The target was a bacterial ABM domain-containing protein.

Target sequence: MHARATFTQVQPDKLDEAIRIYHDSIVPAAKQQRGFKNLLLLTDRTSGKCITISTWETEADLKANEDSGYYKQQLDKLAPYLSGSATRDIYEVSEAVMAMQ

Starting nanobody, numbered sequentially along its chain: QVQLVESGGGLVQAGGSLRLSCVVSGSTSNVLTSGWYRQAPGKQRELVAAISSGGYIAYVDSVKGRFTISKDNAKKTVYLQMNSLKPEDTADYFCNLLLYGDTFTEVWGQGTQVTVSS

Co-folded model of the target and the binder:
Amino acid sequence: MHARATFTQVQPDKLDEAIRIYHDSIVPAAKQQRGFKNLLLLTDRTSGKCITISTWETEADLKANEDSGYYKQQLDKLAPYLSGSATRDIYEVSEAVMAMQ
Amino acid sequence: QVQLVESGGGLVQAGGSLRLSCVVSGSTSNVLTSGWYRQAPGKQRELVAAISSGGYIAYVDSVKGRFTISKDNAKKTVYLQMNSLKPEDTADYFCNLLLYGDTFTEVWGQGTQVTVSS
């Protein structure tokens, strides 16, 4: 299992709009992608710093997803709300645990 | 290497209009966002308008309905049409690009002054 981590800065007064775009558009689109497993959106409302972590069944699925242009298309939806520089990194998921309710 | 040159600033009466242009030299294939920022004397630089490569647009609330961002990909130019100008819009206006890649990089222009007189 592999993960893509995107580190962004959102204008703090636009953070709720960014979160709505995730809920209404990005998350539904992600659920349709081959190999998609999970998505976490982490936000700091004071600073506007955001981390998006998506997990994928295989490295090949993640690579095909990027090569298709899907990731850039989702970034385009958020891009007007971004300020400053951003980074994107790929990781192997070495340990993943979800607590049962 | 990407460079930005703004033009179209000047002195205008309140209620008037200006169109700012930002000409991009170099490759534009990796542009994620094109934007206009402004900085008034003694204030921090603020986003005015941004347009993504896919056409998604955002404005700061104070300019909605008055300003329009657009781009011409063939001319590698980003525009800001400013209508119904107010003295509060007086500032240096800067063009900005966010470049997509393994790391995301900003590019800034030198700015163009807009002065709105009452």

All structures and effects on binding described here were computed, and none was measured.

## Design 1: T33A

The mutation T33A, in the binder's CDR1, raised predicted affinity. Thr33 had rested against Ala79, in a helical part of the target, and formed a hydrogen bond to its backbone. Alanine kept the nonpolar contact and gave up the bond. The contacts alone did not explain the gain, although a small side chain may have fitted more easily so close to the helix. This design became the parent sequence.

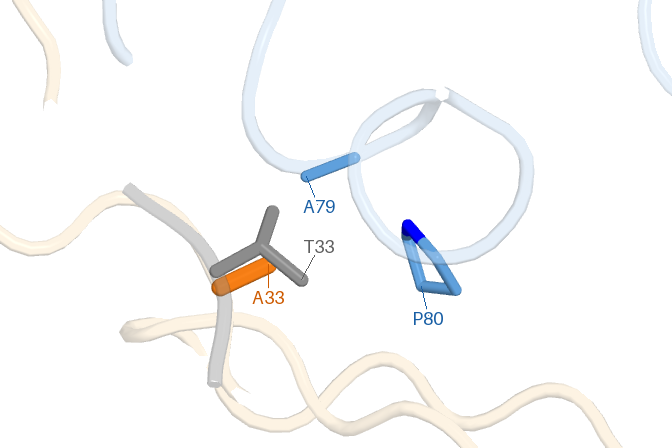
T33A beside target Ala79 and Pro80, with the old side chain in gray, the new one in orange and target residues in blue. Throughout, dashed lines are the polar contacts of just the one model drawn; the discussion ignores those that don't recur across predictions.

## Design 2: S29R

With S29R, also in CDR1, the design ranked about level with the parent sequence. Ser29 had only grazed target Lys72, and the much longer arginine did no more. A position so peripheral apparently gave the new positive charge little to act on, and serine was retained.

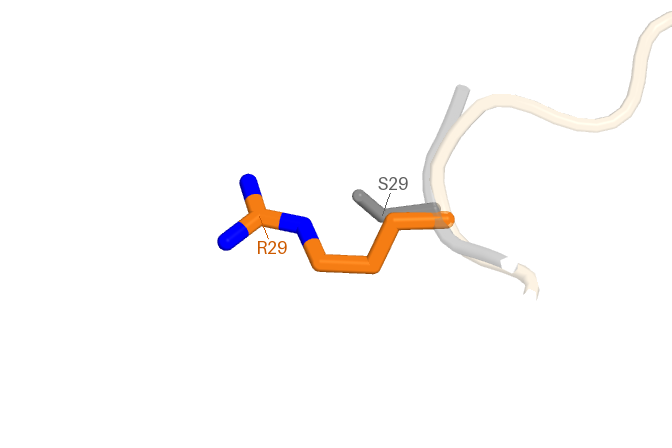
S29R, with no target residue close enough to be drawn.

## Design 3: F104M

In CDR3, F104M was predicted to be advantageous. Like phenylalanine, Met104 lay against the target's helical Leu75 and strand residue Ala86, and made a backbone-to-backbone hydrogen bond with the latter. Its flexible, nonpolar chain may have fitted between helix and strand better than a rigid ring. Elsewhere, binder Leu32 gained contact with target Asp76 and binder Tyr37 a hydrogen bond to target Gln11, while binder Ser52 lost its bond to the Asp76 backbone. F104M joined T33A in the parent sequence.

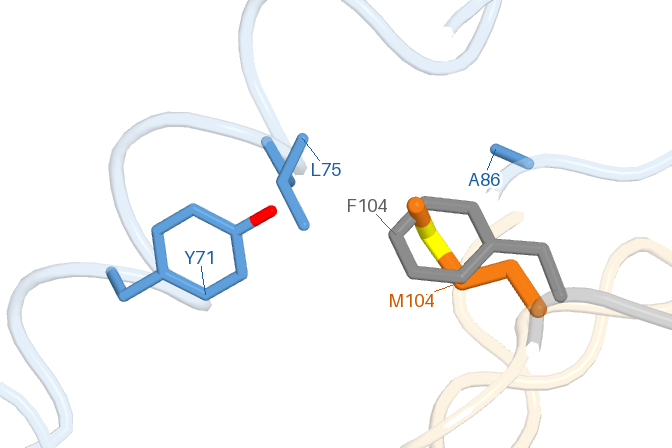
F104M among target Tyr71, Leu75 and Ala86.

## Design 4: S52N

Predicted affinity fell sharply with S52N, in CDR2. Ser52 had formed a hydrogen bond to target Asp76 while fitting against both that residue and Pro80. The asparagine variant could not be placed reliably on the target, so its contacts were unknown. Asparagine can also donate hydrogen bonds, but its larger amide probably needed more room than the helix surface allowed. The mutation was rejected.

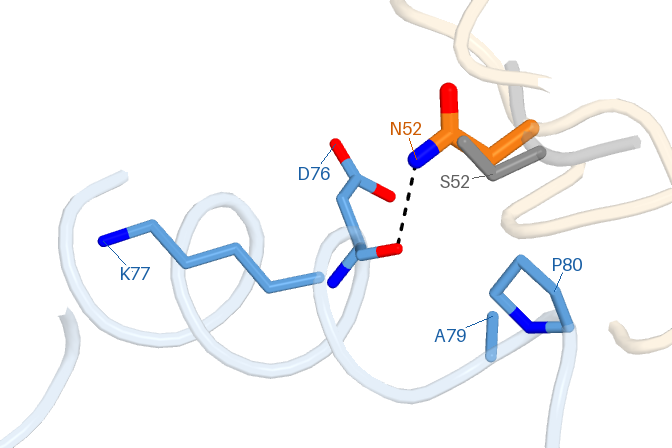
S52N near target Asp76, Lys77, Ala79 and Pro80.

## Design 5: D102N

The CDR3 mutation D102N was predicted to be harmless, though it brought no gain. Binder Asp102 had formed a salt bridge with target Arg88 in the starting model, but in the parent sequence it only brushed that residue. Asparagine made similarly faint contact with Thr87 and Arg88 on the target's strand. The negative charge thus appeared to contribute little, and the parent sequence was unchanged.

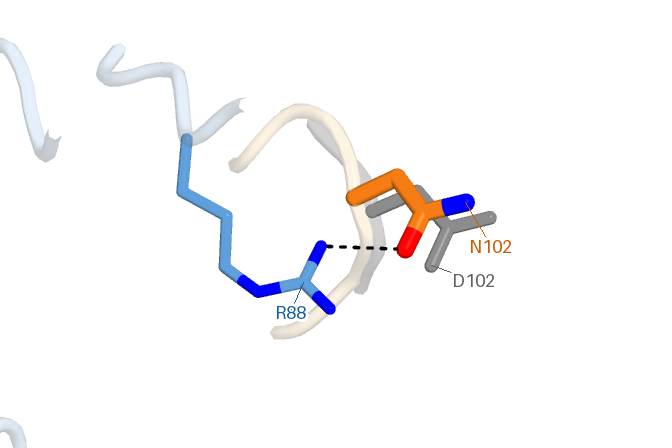
D102N beside target Arg88.

## Design 6: M104Y

M104Y ranked lower than the parent sequence. Methionine's contacts with target Leu75 and Ala86 disappeared, including the backbone hydrogen bond, and tyrosine found no consistent partner. Because phenylalanine had made those same contacts, an aromatic ring alone was an unlikely cause. The added hydroxyl may have been too bulky or too polar for this nonpolar site. Met104 stayed.

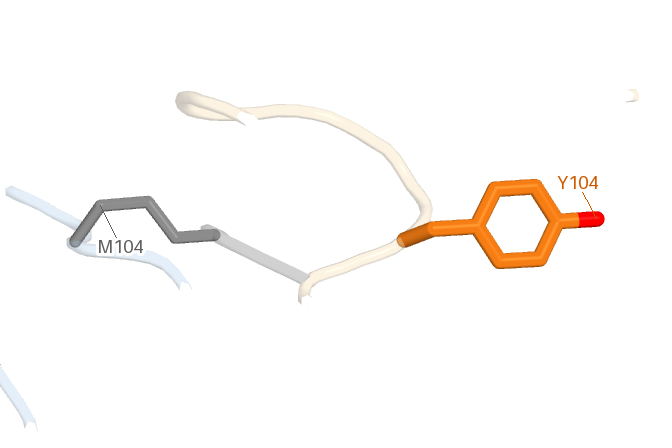
M104Y, with the old binder laid onto the new pose and no target residue close enough to be drawn.

## Design 7: G54D

Predicted affinity was essentially unchanged by G54D, in CDR2. The backbone hydrogen bond from this position to target Asp76 survived. The new side chain added contact with Asp76 but also brought two negative charges together, and the bond between binder Tyr37 and target Gln11 was lost. These effects may have cancelled, or mattered little beside the preserved backbone bond. Glycine was kept.

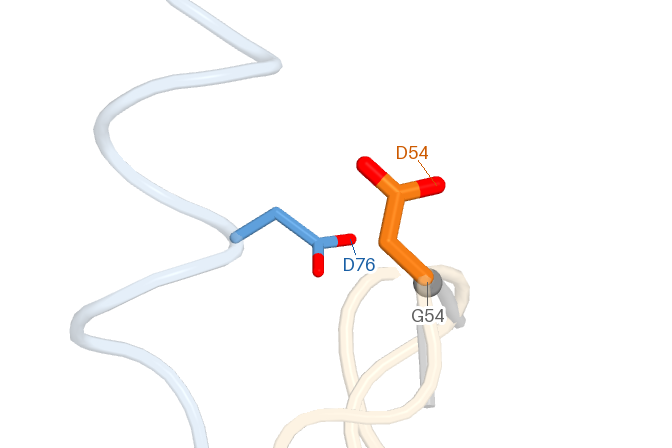
G54D next to target Asp76.

## Design 8: Y100F

Y100F, in CDR3, was predicted to be tolerated, with no advantage. Phenylalanine lay against the same helical target residues as tyrosine had: Tyr71, Lys72 and Leu75. Since the two side chains differ only by a hydroxyl, the ring seemed to supply whatever this position contributed. The parent sequence kept Tyr100.

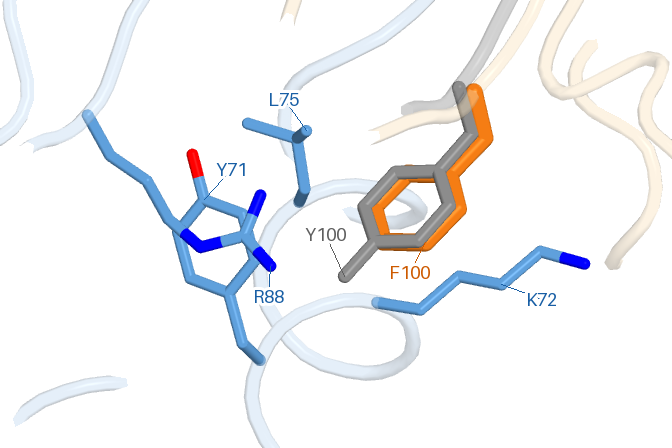
Y100F with target Tyr71, Lys72, Leu75 and Arg88.

## Design 9: Y56E

The design carrying Y56E, in CDR2, ranked worse. Tyr56 had spread across target Asp76, Lys77 and Pro80, whereas glutamate reached only Pro80 and formed no salt bridge with Lys77. The hydrogen bond from binder Tyr37 to target Gln11 also disappeared. A narrow, charged side chain was probably a poor substitute for a broad ring covering the helix, and it was not adopted.

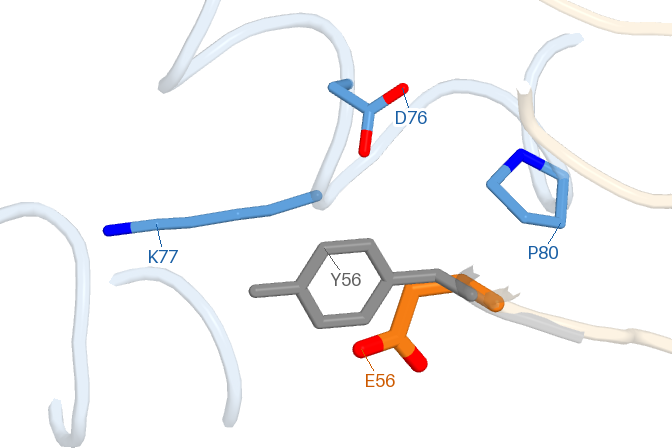
Y56E near target Asp76, Lys77 and Pro80.

## Design 10: D102I

D102I left the ranking about where it had been. Where aspartate had skimmed target Arg88, isoleucine skimmed Ala86, Thr87 and Arg88, without settling against any of them. Binder Ser52 regained its hydrogen bond to the backbone of target Asp76, to no evident benefit. A branched hydrocarbon seemed to serve here as well as an acid or an amide, and Asp102 remained.

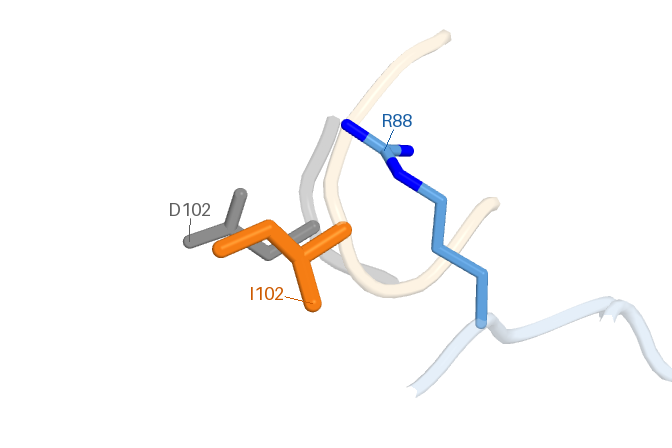
D102I beside target Arg88.

## Design 11: Y56L

Y56L was predicted to be severely damaging. In place of the tyrosine's contacts with target Asp76, Lys77 and Pro80, there was no dependable model of the complex to inspect. Taken with the glutamate result, this suggested that the site needed the reach and flat face of a ring, which nonpolar character alone could not replace. Why leucine fared worse than glutamate was unclear. Tyr56 was retained.

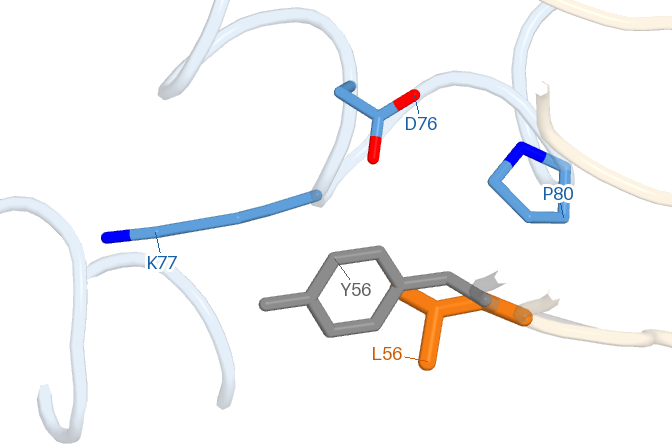
Y56L near target Asp76, Lys77 and Pro80.

## Design 12: D102Y

With D102Y, predicted affinity neither rose nor fell appreciably. Despite its size, tyrosine made only glancing contact with target Arg88 and Asp89, little more than aspartate had. Binder Ser52 recovered its bond to the backbone of target Asp76, while binder Tyr37 lost its bond to target Gln11. Position 102 again appeared indifferent to its side chain, and the mutation was set aside.

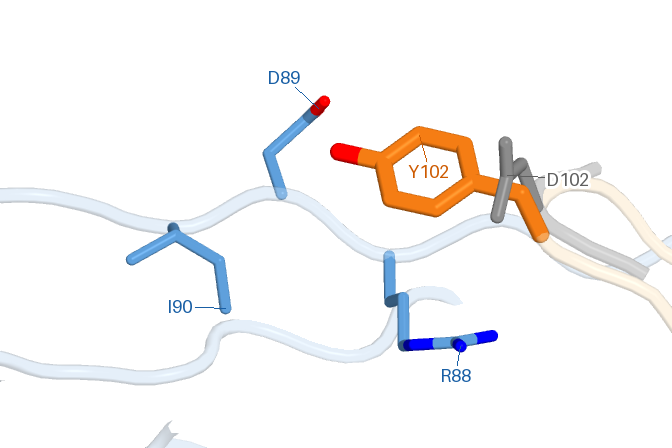
D102Y alongside target Arg88, Asp89 and Ile90.

## Design 13: E106H

E106H, in CDR3, ranked higher than the parent sequence. Glu106 had touched Gly84, in a target loop, and formed a hydrogen bond to its backbone. Histidine bonded to the backbones of both Leu82 and Gly84 and lay against Ser83 and Gly84. Its ring can both donate and accept hydrogen bonds, which probably suited the loop's exposed peptide groups better than a carboxylate did.

Other contacts shifted too. Binder Leu98 reached target Ala79, binder Asp102 formed a backbone-to-backbone bond with target Arg88, and binder Ser52 regained its bond to the target's Asp76 backbone, although binder Tyr37 lost its bond to target Gln11. E106H was added to the parent sequence.

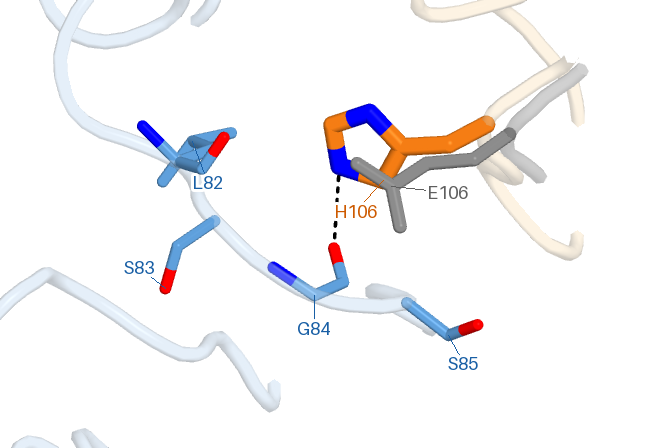
E106H with target Leu82, Ser83, Gly84 and Ser85.

## Design 14: Y59D

The CDR2 mutation Y59D was predicted to be tolerated, leaving the ranking much the same. Position 59 formed a hydrogen bond to target Lys14 through its backbone, which aspartate did just as tyrosine had. That probably explained why so different a side chain was accepted, even though binder Tyr56 lost contact with target Pro80. The mutation was not carried forward.

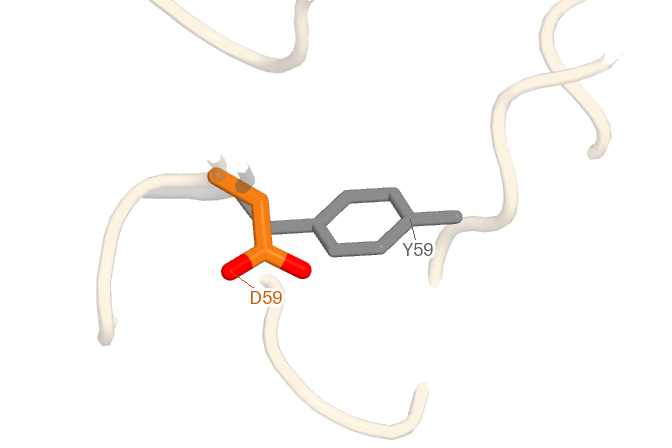
Y59D, with no target residue near enough to be shown.

## Design 15: G54S

G54S ranked neither better nor worse. Serine kept glycine's backbone hydrogen bond to target Asp76 and added one from its side chain. Binder Leu32 also gained contact with target Lys72 and binder Lys64 a salt bridge with target Glu17, while binder Tyr56 slipped off target Pro80. As with aspartate at this position, additional contacts did not translate into a predicted gain. Gly54 stayed.

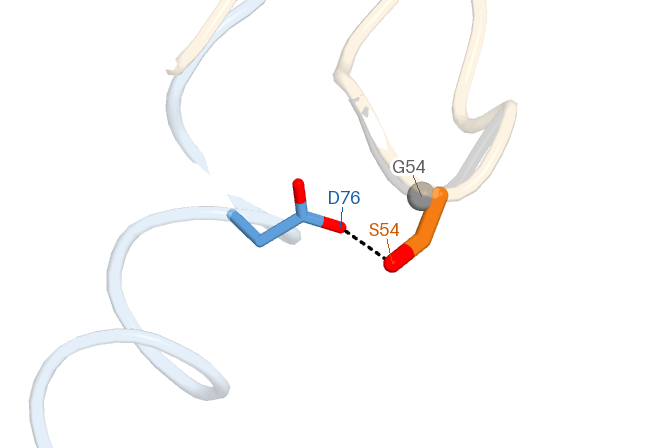
G54S next to target Asp76.

## Design 16: M104G

Predicted affinity dropped steeply with M104G. In the current parent sequence, Met104 contacted target Leu75, Ala86 and Thr87, with a backbone bond to Ala86, but glycine merely brushed Ser85. Binder Leu32, Ser52 and Leu98 also lost interactions with target Asp76 and Ala79. New hydrogen bonds from binder Tyr37 and His106, to target Gln11 and Ser83 respectively, did not compensate. Removing the side chain probably left a cavity and loosened CDR3, so methionine was kept.

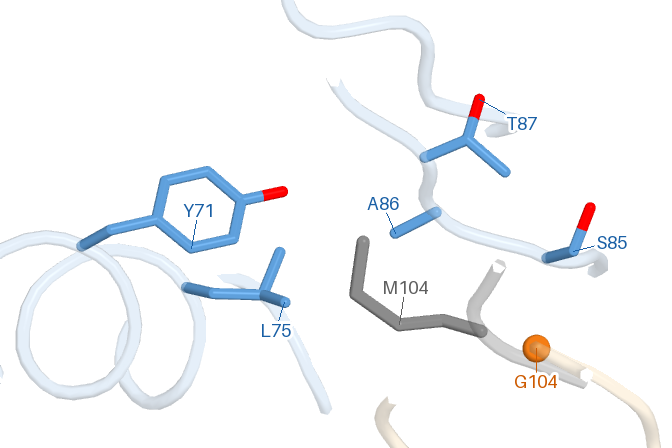
M104G among target Tyr71, Leu75, Ser85, Ala86 and Thr87.

## Design 17: L98V

L98V, in CDR3, was predicted to be very harmful. Leu98 had reached the nonpolar side chains of target Ala79 and Leu82, while valine held no lasting contact with the target. Binder His106 also lost its bond to the Leu82 backbone, although binder Leu32 gained contact with target Lys72. Valine is likewise hydrophobic, but is shorter and branches nearer the backbone, so the loss was probably one of reach and shape. Leu98 was retained.

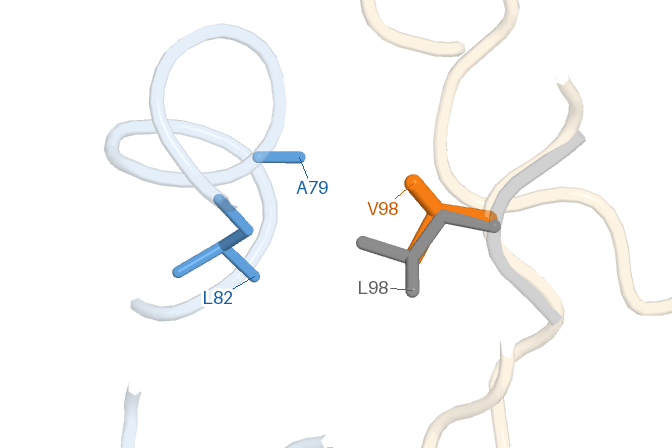
L98V facing target Ala79 and Leu82.

## Design 18: S29D

Back in CDR1, S29D made no real difference to predicted affinity. Aspartate, like serine, only grazed target Lys72 and formed no salt bridge with it. With both a positive and a negative residue accepted here, position 29 appeared too remote for charge to matter. The parent sequence was left as it was.

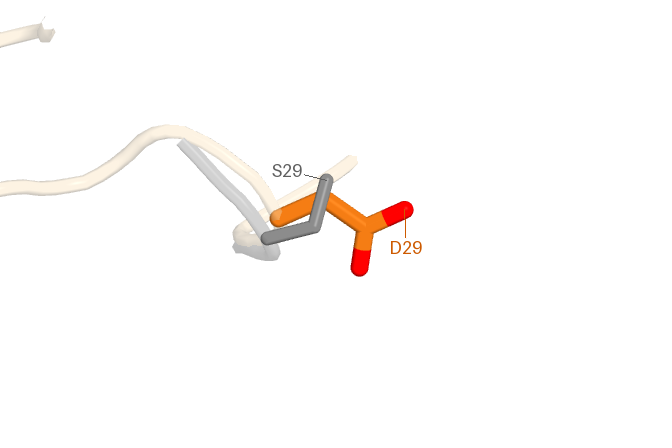
S29D, with no target residue within drawing range.

## Design 19: Y56E

Y56E, this time in the parent sequence containing His106, again ranked lower. Glutamate kept tyrosine's contact with target Pro80 but lost those with Asp76 and Lys77. Binder Leu32 gained contact with target Lys72, and binder Asp102 lost its backbone bond to target Arg88. The same local loss in both backgrounds supported the inference that the ring's coverage of the helix mattered. Tyr56 remained.

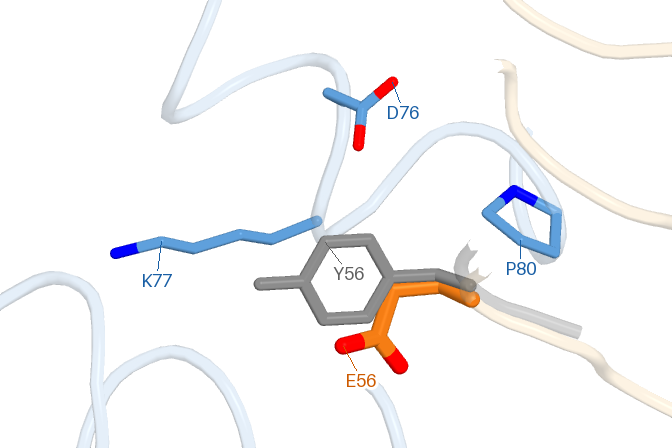
Y56E in the His106 background, near target Asp76, Lys77 and Pro80.

## What the predictions favored

The best design combined T33A, F104M and E106H. It ranked far better than the starting nanobody, and its interface was modelled with confidence.

Final sequence: QVQLVESGGGLVQAGGSLRLSCVVSGSTSNVLASGWYRQAPGKQRELVAAISSGGYIAYVDSVKGRFTISKDNAKKTVYLQMNSLKPEDTADYFCNLLLYGDTMTHVWGQGTQVTVSS

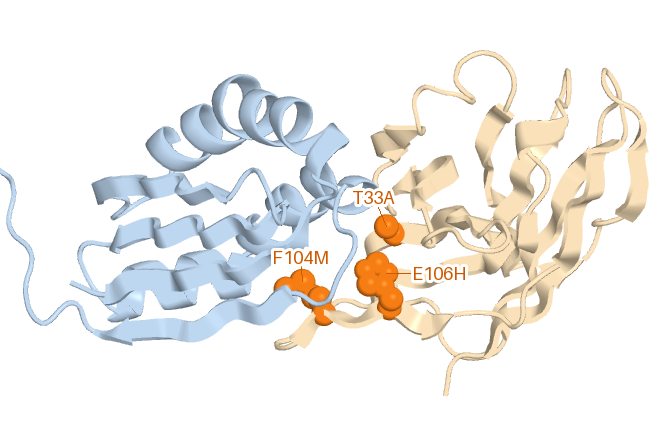
The final complex, with the target in pale blue, the binder in pale orange and the side chains that differ from the start as orange spheres.

The predictions favored a binder that fitted closely to the target's helical surface from Tyr71 to Tyr81 and followed the adjoining loop and strand to Arg88. Against the helix, they favored a small alanine at binder position 33, a compact serine at 52 to bond with target Asp76, and a broad tyrosine ring at 56 to cover Asp76, Lys77 and Pro80. Either aromatic residue tested served at position 100. In CDR3, the preferred arrangement had leucine at 98 reaching target Ala79 and Leu82, flexible methionine at 104 between target Leu75 and Ala86, and histidine at 106 bonding to the loop backbone.

The changes to avoid, by these predictions, were enlarging Ser52 to asparagine, replacing the ring of Tyr56 with glutamate or leucine, shortening Leu98, and putting tyrosine or glycine at 104. Binder positions 29, 54, 59 and 102 accepted every substitution tried, probably because they lay at the margin or interacted largely through the backbone. Added charges brought no predicted benefit, and the target appeared chiefly to reward side chains of suitable size and shape, supported by hydrogen bonds to its backbone and to Asp76.